# Designing a minibinder for a DUF4258 protein

The target is a DUF4258 domain-containing protein from Micrococcales, or possibly one domain of it: MPIEWTTSAGKHKVPREDVLYAIANATGSEELQGHPGETTTVYVGHPHGQTDRYIEVIVAVRPPATLTIFHAMPLTDLYRHLI

The starting binder has 67 residues: NREDRETLRSKARAIVETESPAEAAAIYQIMRHLAEQRGLEALYERLISQPEVARRLRELKRRFGLR

Structure prediction before any mutation:
């Protein structure tokens, strides 16, 4: 199971394919403060081609294999600098 | 550190083994970002140069327009 999805990742109804696209084609990313032993990163990107819209996606990586998507929603002002 | 290196190796395997191209492409970007954050660029370049990984990445780049 390479990618885990929390319930909170689905709260704003962003399709999983759009989340994956935004990560893969991110315009910016930033490491966030998270739990010890994890790397937590926000990615900003378009949810698909042919759009001006951005989404923000937060991912945690826990060594060696755990990758969890916690958060996905339309871009907020907090991360607008990552466009 | 040893955990970060193991994580990169795990992501290189996942890129090849994950059947979903969209998931594999996301994993690739996450691997690249982690390598940069942790100063593991030499290991990253070695892993992505393995024949099976390189072949998968060529496919993903063609499909999704990735770097």
């Amino acid at each position: 199971m390479p990618i885990e999805w929390t319930t909170s990742a689905g709260k704003h109804k962003v399709p999983r394919e759009d989340v994956l696209y935004a990560i893969a084609n991110a315009t910016g990313s930033e490491e966030l403060q998270g739990h010890p032993g994890e790397t937590t990163t926000v990615y900003v990107g378009h949810p698909h081609g042919q759009t001006d819209r951005y989404i923000e996606v937060i991912v945690a990586v826990r060594p060696p294999a755990t990758l969890t998507i916690f958060h996905a929603m339309p871009l907020t002002d907090l991360y607008r600098h990552l466009i | 550190n040893r955990e970060d290196r193991e994580t990169l190796r795990s992501k290189a395997r996942a890129i090849v083994e994950t059947e979903s191209p969209a998931e594999a492409a996301a994993i690739y970007q996450i691997m690249r970002h982690l390598a940069e954050q942790r100063g593991l660029e030499a290991l990253y370049e070695r892993l992505i140069s393995q024949p099976e990984v390189a072949r998968r990445l060529r496919e993903l780049k063609r499909r999704f327009g990735l770097r």

Binder helix 1 lies against the target's Pro63–Ala65 loop. Helix 2 crosses a largely hydrophobic patch, including target Ile3, Leu20, Ile23, Tyr43 and Leu67, and reaches a polar edge at target Ser29, Glu31, Thr39 and Thr41.

All structures and outcomes here are computed, and none is measured. Each variant is made from, and compared with, the best design so far, called the reference.

## K11R, R38I, L66F

How do these mutations affect the starting design?

Prediction: They are predicted to weaken binding greatly and are discarded. Arg11 keeps lysine's hydrogen bond to the target's Ala65 backbone but loses target Leu67. Ile38 gives up a salt bridge to target Glu31 and a hydrogen bond to Thr39, while Phe66 only grazes target Ala24, where leucine packed. No single loss can be blamed.

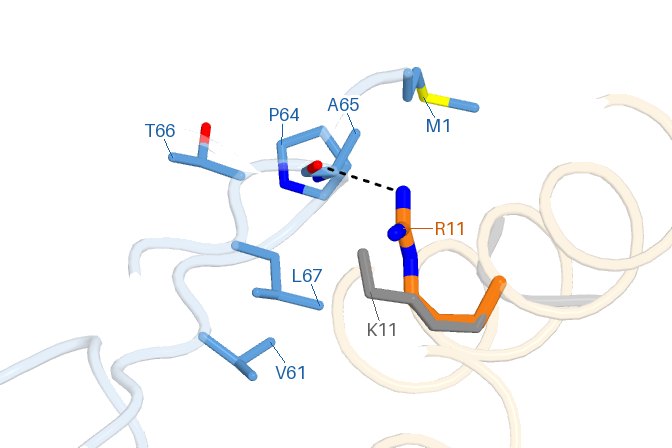
K11R near target Ala65 and Leu67, with the old side chain gray, the new one orange and target residues blue. Each close-up shows one of several predicted models, with close polar atoms joined by dashes; the discussion ignores those that don't recur across predictions.

## A14V, Q29I, I30Y

What happens with two β-branched residues and a new aromatic ring?

Prediction: The variant comes out far behind in the prediction and is dropped. In the reference, binder Gln29 contacts target Ile23 and Ala24, and Ile30 sits among target Ile23, Tyr43 and Leu67. Tyrosine might crowd that patch, but the variant cannot be placed reliably, so the cause is uncertain.

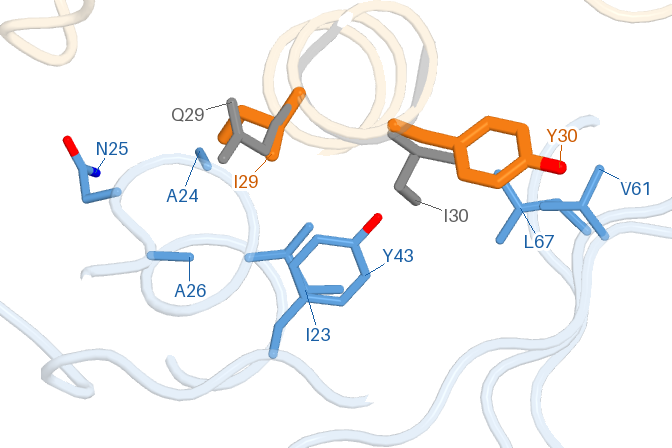
I30Y and Q29I overlaid on the reference pose, near target Ile23, Ala24, Tyr43 and Leu67.

## E23Y, I30L

Does helix 2 suit tyrosine and leucine here?

Prediction: The pair is predicted to destabilize the complex severely, so the reference stays. Binder Glu23 ordinarily rests against target Ile3 and Leu20. A bulky ring there, or altered branching at position 30, could spoil the fit, but no dependable pose emerges to distinguish them.

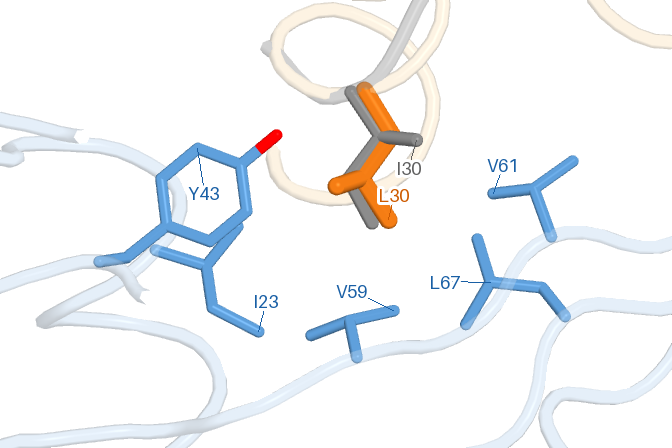
I30L beside target Ile23, Tyr43 and Leu67.

## S10A, Q29N

What follows from trimming two polar side chains?

Prediction: These mutations are predicted to improve binding, and both are carried forward. Ala10 trades serine's hydrogen bond to the target's Pro64 backbone for packing against Ala65. Asn29 still touches target Ala24 and gains a hydrogen bond to the target's Ile23 backbone. The shorter amide may be better placed for that bond, although either mutation could supply the benefit.

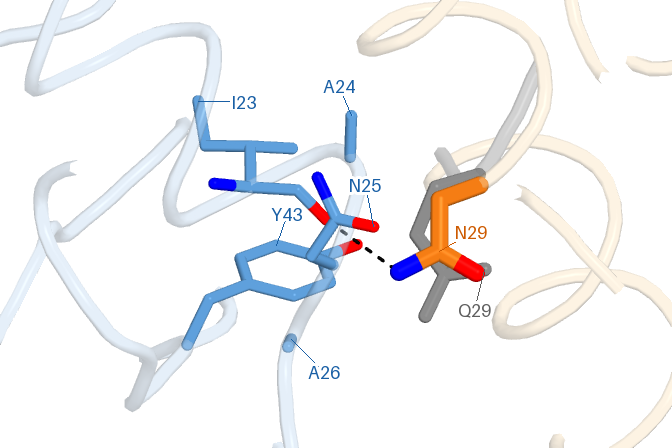
Q29N beside target Ile23 and Ala24.

## A10H, L66I

How does a ring at position 10 fare alongside a leucine isomer at 66?

Prediction: The pair is predicted to be harmless but no help, and is not kept. His10 adds target Met1 and Pro64 to alanine's contact with Ala65. Ile66 meets target Ala24 as leucine does. The extra contacts bring no evident reward.

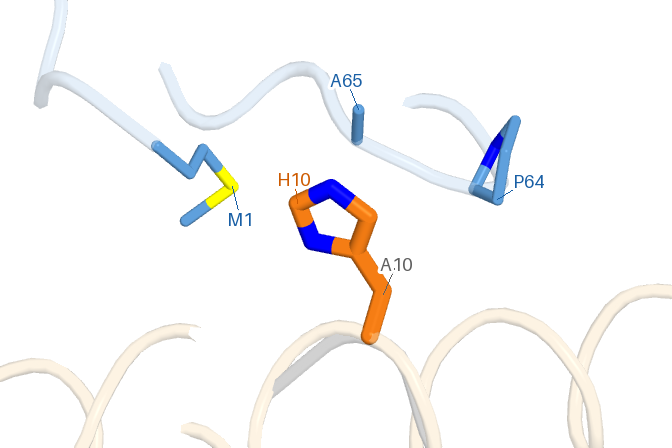
A10H near target Met1, Pro64 and Ala65.

## E23D, A25V

What do a shorter acid and an added valine do in helix 2?

Prediction: They are predicted to impair binding sharply and are rejected. No reliable binding arrangement appears. Aspartate may fall short of target Ile3 and Leu20, which glutamate reaches, and valine adds bulk where alanine skims target Ala24. Both newcomers also favor helices less, another possible cause.

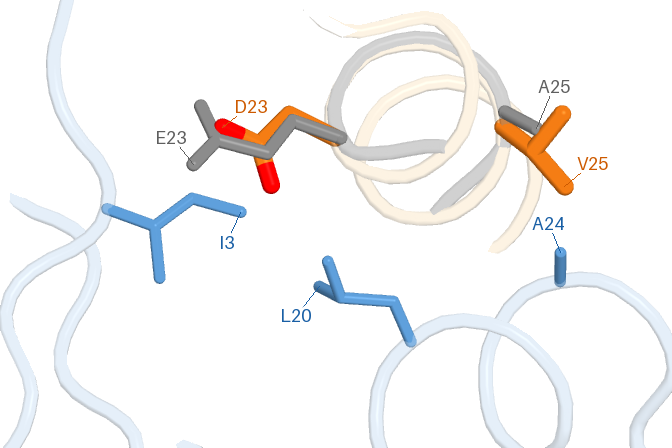
E23D and A25V superimposed on the reference pose, with target Ile3, Leu20 and Ala24.

## K11L, A22L

What comes of adding a leucine to each interface helix?

Prediction: This variant is predicted to stabilize the complex and becomes the reference. Binder Lys11, which by now contacts target Met1, gives way to a leucine against target Leu67. Where Ala22 reaches only target Leu20, Leu22 also reaches target Glu17 and Tyr21. Burying more nonpolar surface plausibly explains their joint gain.

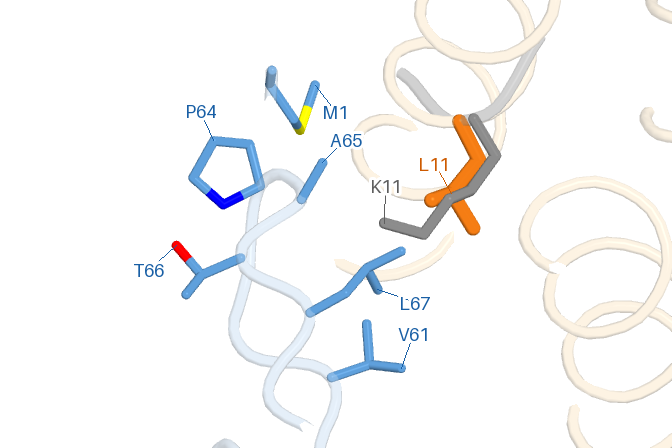
K11L near target Met1, Ala65 and Leu67.

## E3T, R38T

Does exchanging two charged residues for threonine matter?

Prediction: Predicted binding hardly changes, and the reference stands. Thr3 contacts target Pro63 as glutamate does. Thr38 loses arginine's bonds to target Glu31 and Thr39, while binder His33 gains a hydrogen bond to target Thr41. The salt bridge seems either dispensable or compensated for.

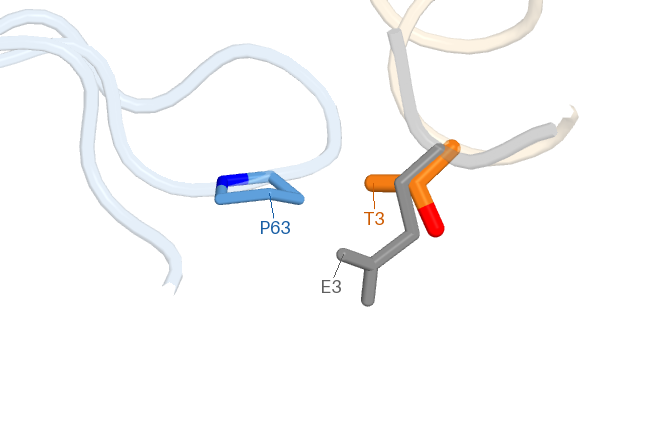
E3T beside target Pro63.

## E3Q, E6Q

What is the effect of neutralizing two acids in helix 1?

Prediction: The variant comes out level in the prediction and is set aside. Gln3 preserves the contact with target Pro63, and Gln6 loses only a faint touch on target Pro64. Neither negative charge appears important.

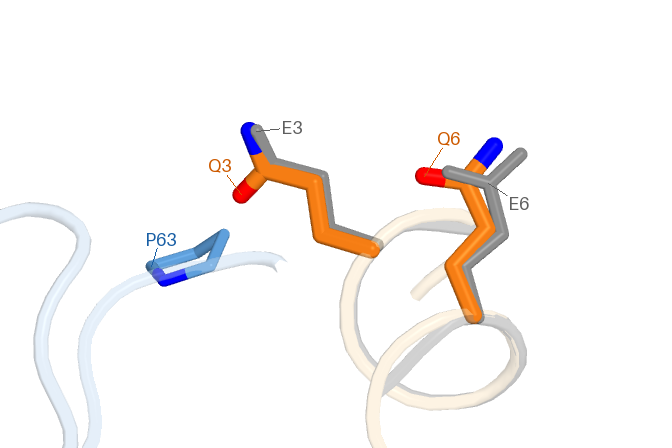
E3Q and E6Q with target Pro63.

## E6R, A14M, A26Q

How does the interface respond to longer side chains at these positions?

Prediction: Modelled binding stays about the same, so none is retained. Arg6 makes no lasting contact. Met14 reaches target Pro2 and Ala65, where alanine merely brushes Met1. Gln26 keeps target Leu20 but exchanges target Ile23 for Ile3. The binder shifts, and its Leu22 leaves target Leu20 and Tyr21, so gains and losses may cancel.

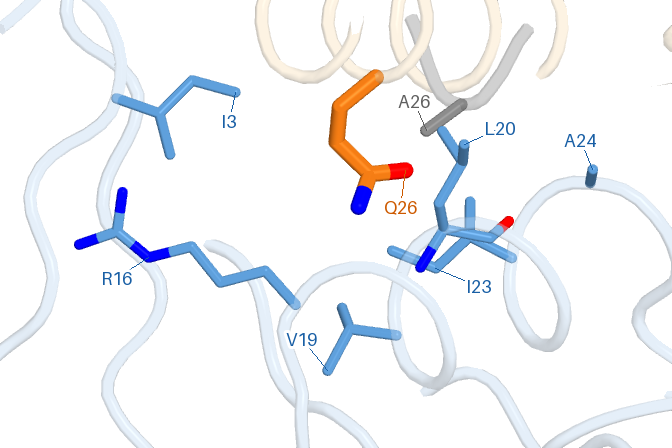
A26Q near target Ile3, Leu20 and Ile23.

## L34W, Q37L

What do tryptophan and leucine bring to the polar edge?

Prediction: They are predicted to be neutral, leaving the reference in place. Trp34 retains leucine's packing on target Thr39, adds a hydrogen bond to it and reaches target Val61. Leu37 lies against target Glu31 but cannot make the reference glutamine's hydrogen bond to Thr41, perhaps offsetting those additions.

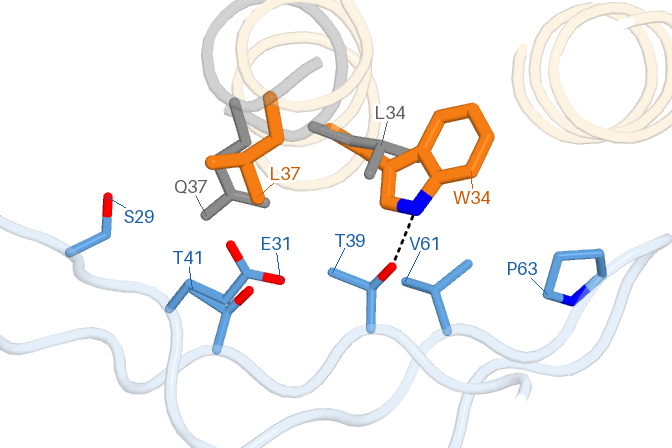
Q37L and L34W among target Glu31, Thr39, Thr41 and Val61.

## T18Y, R38N

How does a loop tyrosine combine with asparagine at position 38?

Prediction: The combination is predicted neither to strengthen nor to weaken binding, and is not adopted. Binder Thr18 only grazes target Met1, whereas Tyr18 hydrogen-bonds to its backbone and covers both Met1 and Pro2. Asn38 forfeits arginine's polar contacts, and binder Ile30 loses target Leu67, possibly balancing the gain.

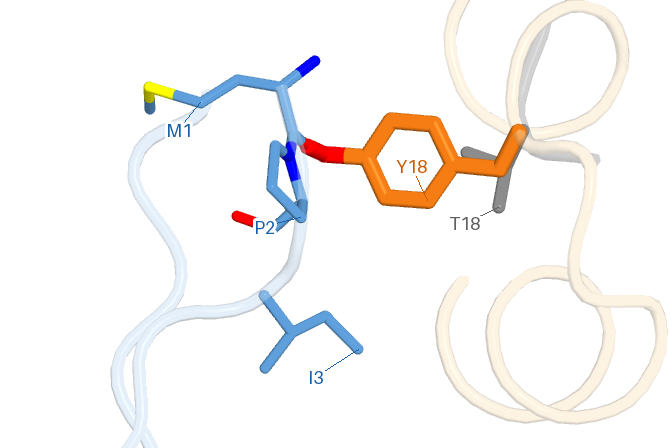
T18Y beside target Met1, Pro2 and Ile3.

## E6R, A10P, A14Q

What happens when helix 1 takes arginine, proline and glutamine?

Prediction: The trio is predicted to be harmless, without displacing the reference. Arg6 remains marginal at target Pro64. Pro10 contacts target Ala65, whereas alanine in this reference meets Pro64. Gln14 gains a hydrogen bond to the target's Ala65 backbone. Proline often disrupts helices, but no net penalty shows here.

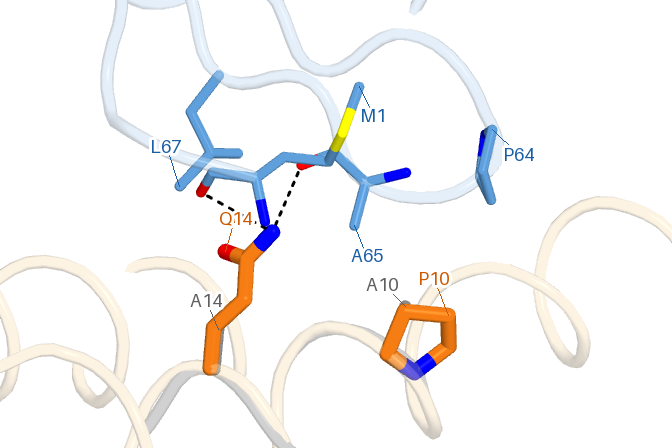
A10P and A14Q near target Pro64 and Ala65.

## E6K, L34F

Do a charge reversal and a phenyl ring change anything?

Prediction: Computed binding is essentially unchanged, and neither mutation is kept. Lys6, like glutamate, scarcely reaches target Pro64. Phe34 adds target Val61 to the existing Thr39 contact, while binder Thr7 loses its packing on target Pro64. Again, an aromatic at position 34 fits without evident advantage.

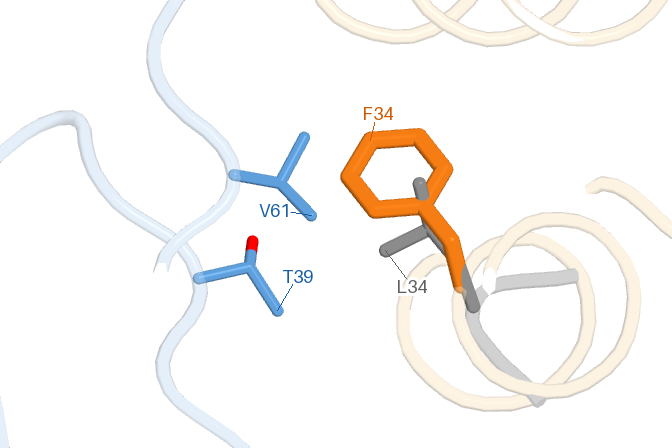
L34F with target Thr39 and Val61.

## A10M, L22I

How do these two nonpolar replacements compare with the reference?

Prediction: The designs roughly tie in the prediction, so the reference remains. Met10 contacts target Ala65 instead of Pro64. Ile22 holds target Leu20 and Tyr21 but loses Glu17, suggesting that this last contact is not essential.

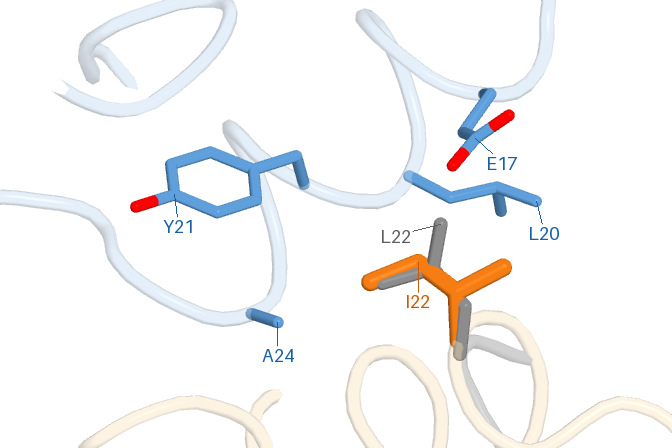
L22I near target Glu17, Leu20 and Tyr21.

## A14L, H33V, E59R

What results from two hydrophobic substitutions and a charge reversal in helix 4?

Prediction: Together they are predicted to strengthen binding, and all are kept. Leu14 packs against target Pro2 and Ala65, replacing alanine's glancing contact with Met1. Val33 loses histidine's hydrogen bond to target Ser29 but still lies against Ser29 and Tyr43. Position 59 makes no steady target contact either way. Elsewhere, binder Ile27 gains target Pro2, and binder Gln37 gains target Glu31. Better packing is a plausible cause, though no mutation is isolated.

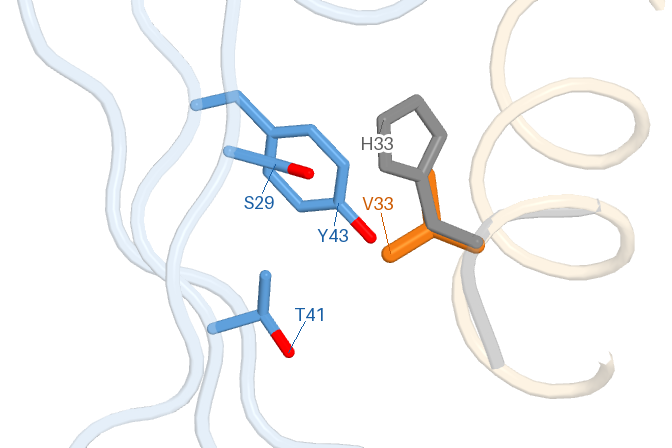
H33V beside target Ser29, Thr41 and Tyr43.

## What this target wants

The best design carries S10A, K11L, A14L, A22L, Q29N, H33V and E59R, and comes out far ahead of the start in the prediction.

Its sequence is: NREDRETLRALARLIVETESPLEAAAIYNIMRVLAEQRGLEALYERLISQPEVARRLRRLKRRFGLR

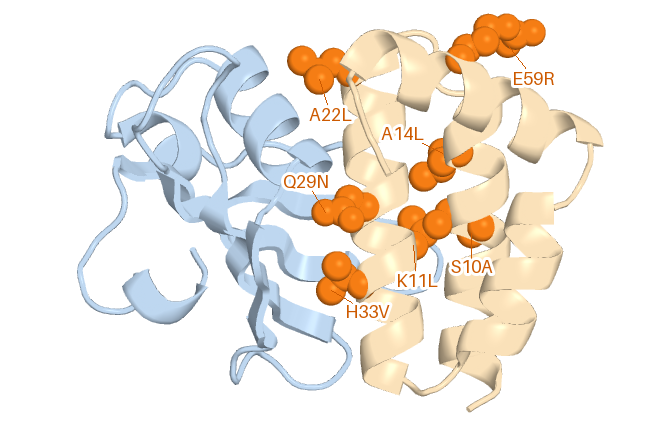
The final complex, with the target pale blue, the binder pale orange and side chains that differ from the start as orange spheres.

The predictions favor a broad aliphatic face across two helices. On helix 1, that means leucine at position 11 against target Leu67 and at 14 against target Pro2 and Ala65. On helix 2, it means leucine or isoleucine at 22 against target Leu20 and Tyr21, with binder Ala26, Ile27 and Ile30 covering the central patch and Val33 against target Tyr43. A short amide at 29 suits the target's Ile23 backbone. These preferences are inferred from mutations made in groups.

Binder positions 3, 6, 10 and 34 accept varied side chains without predicted gain. Binder Gln37 and Arg38 bond to the polar edge, yet both can be replaced in some combinations.

The predictions favor leaving binder Glu23 and Ile30 alone: every variant that changes either falls far behind and lacks a reliable pose, although each carries other mutations too.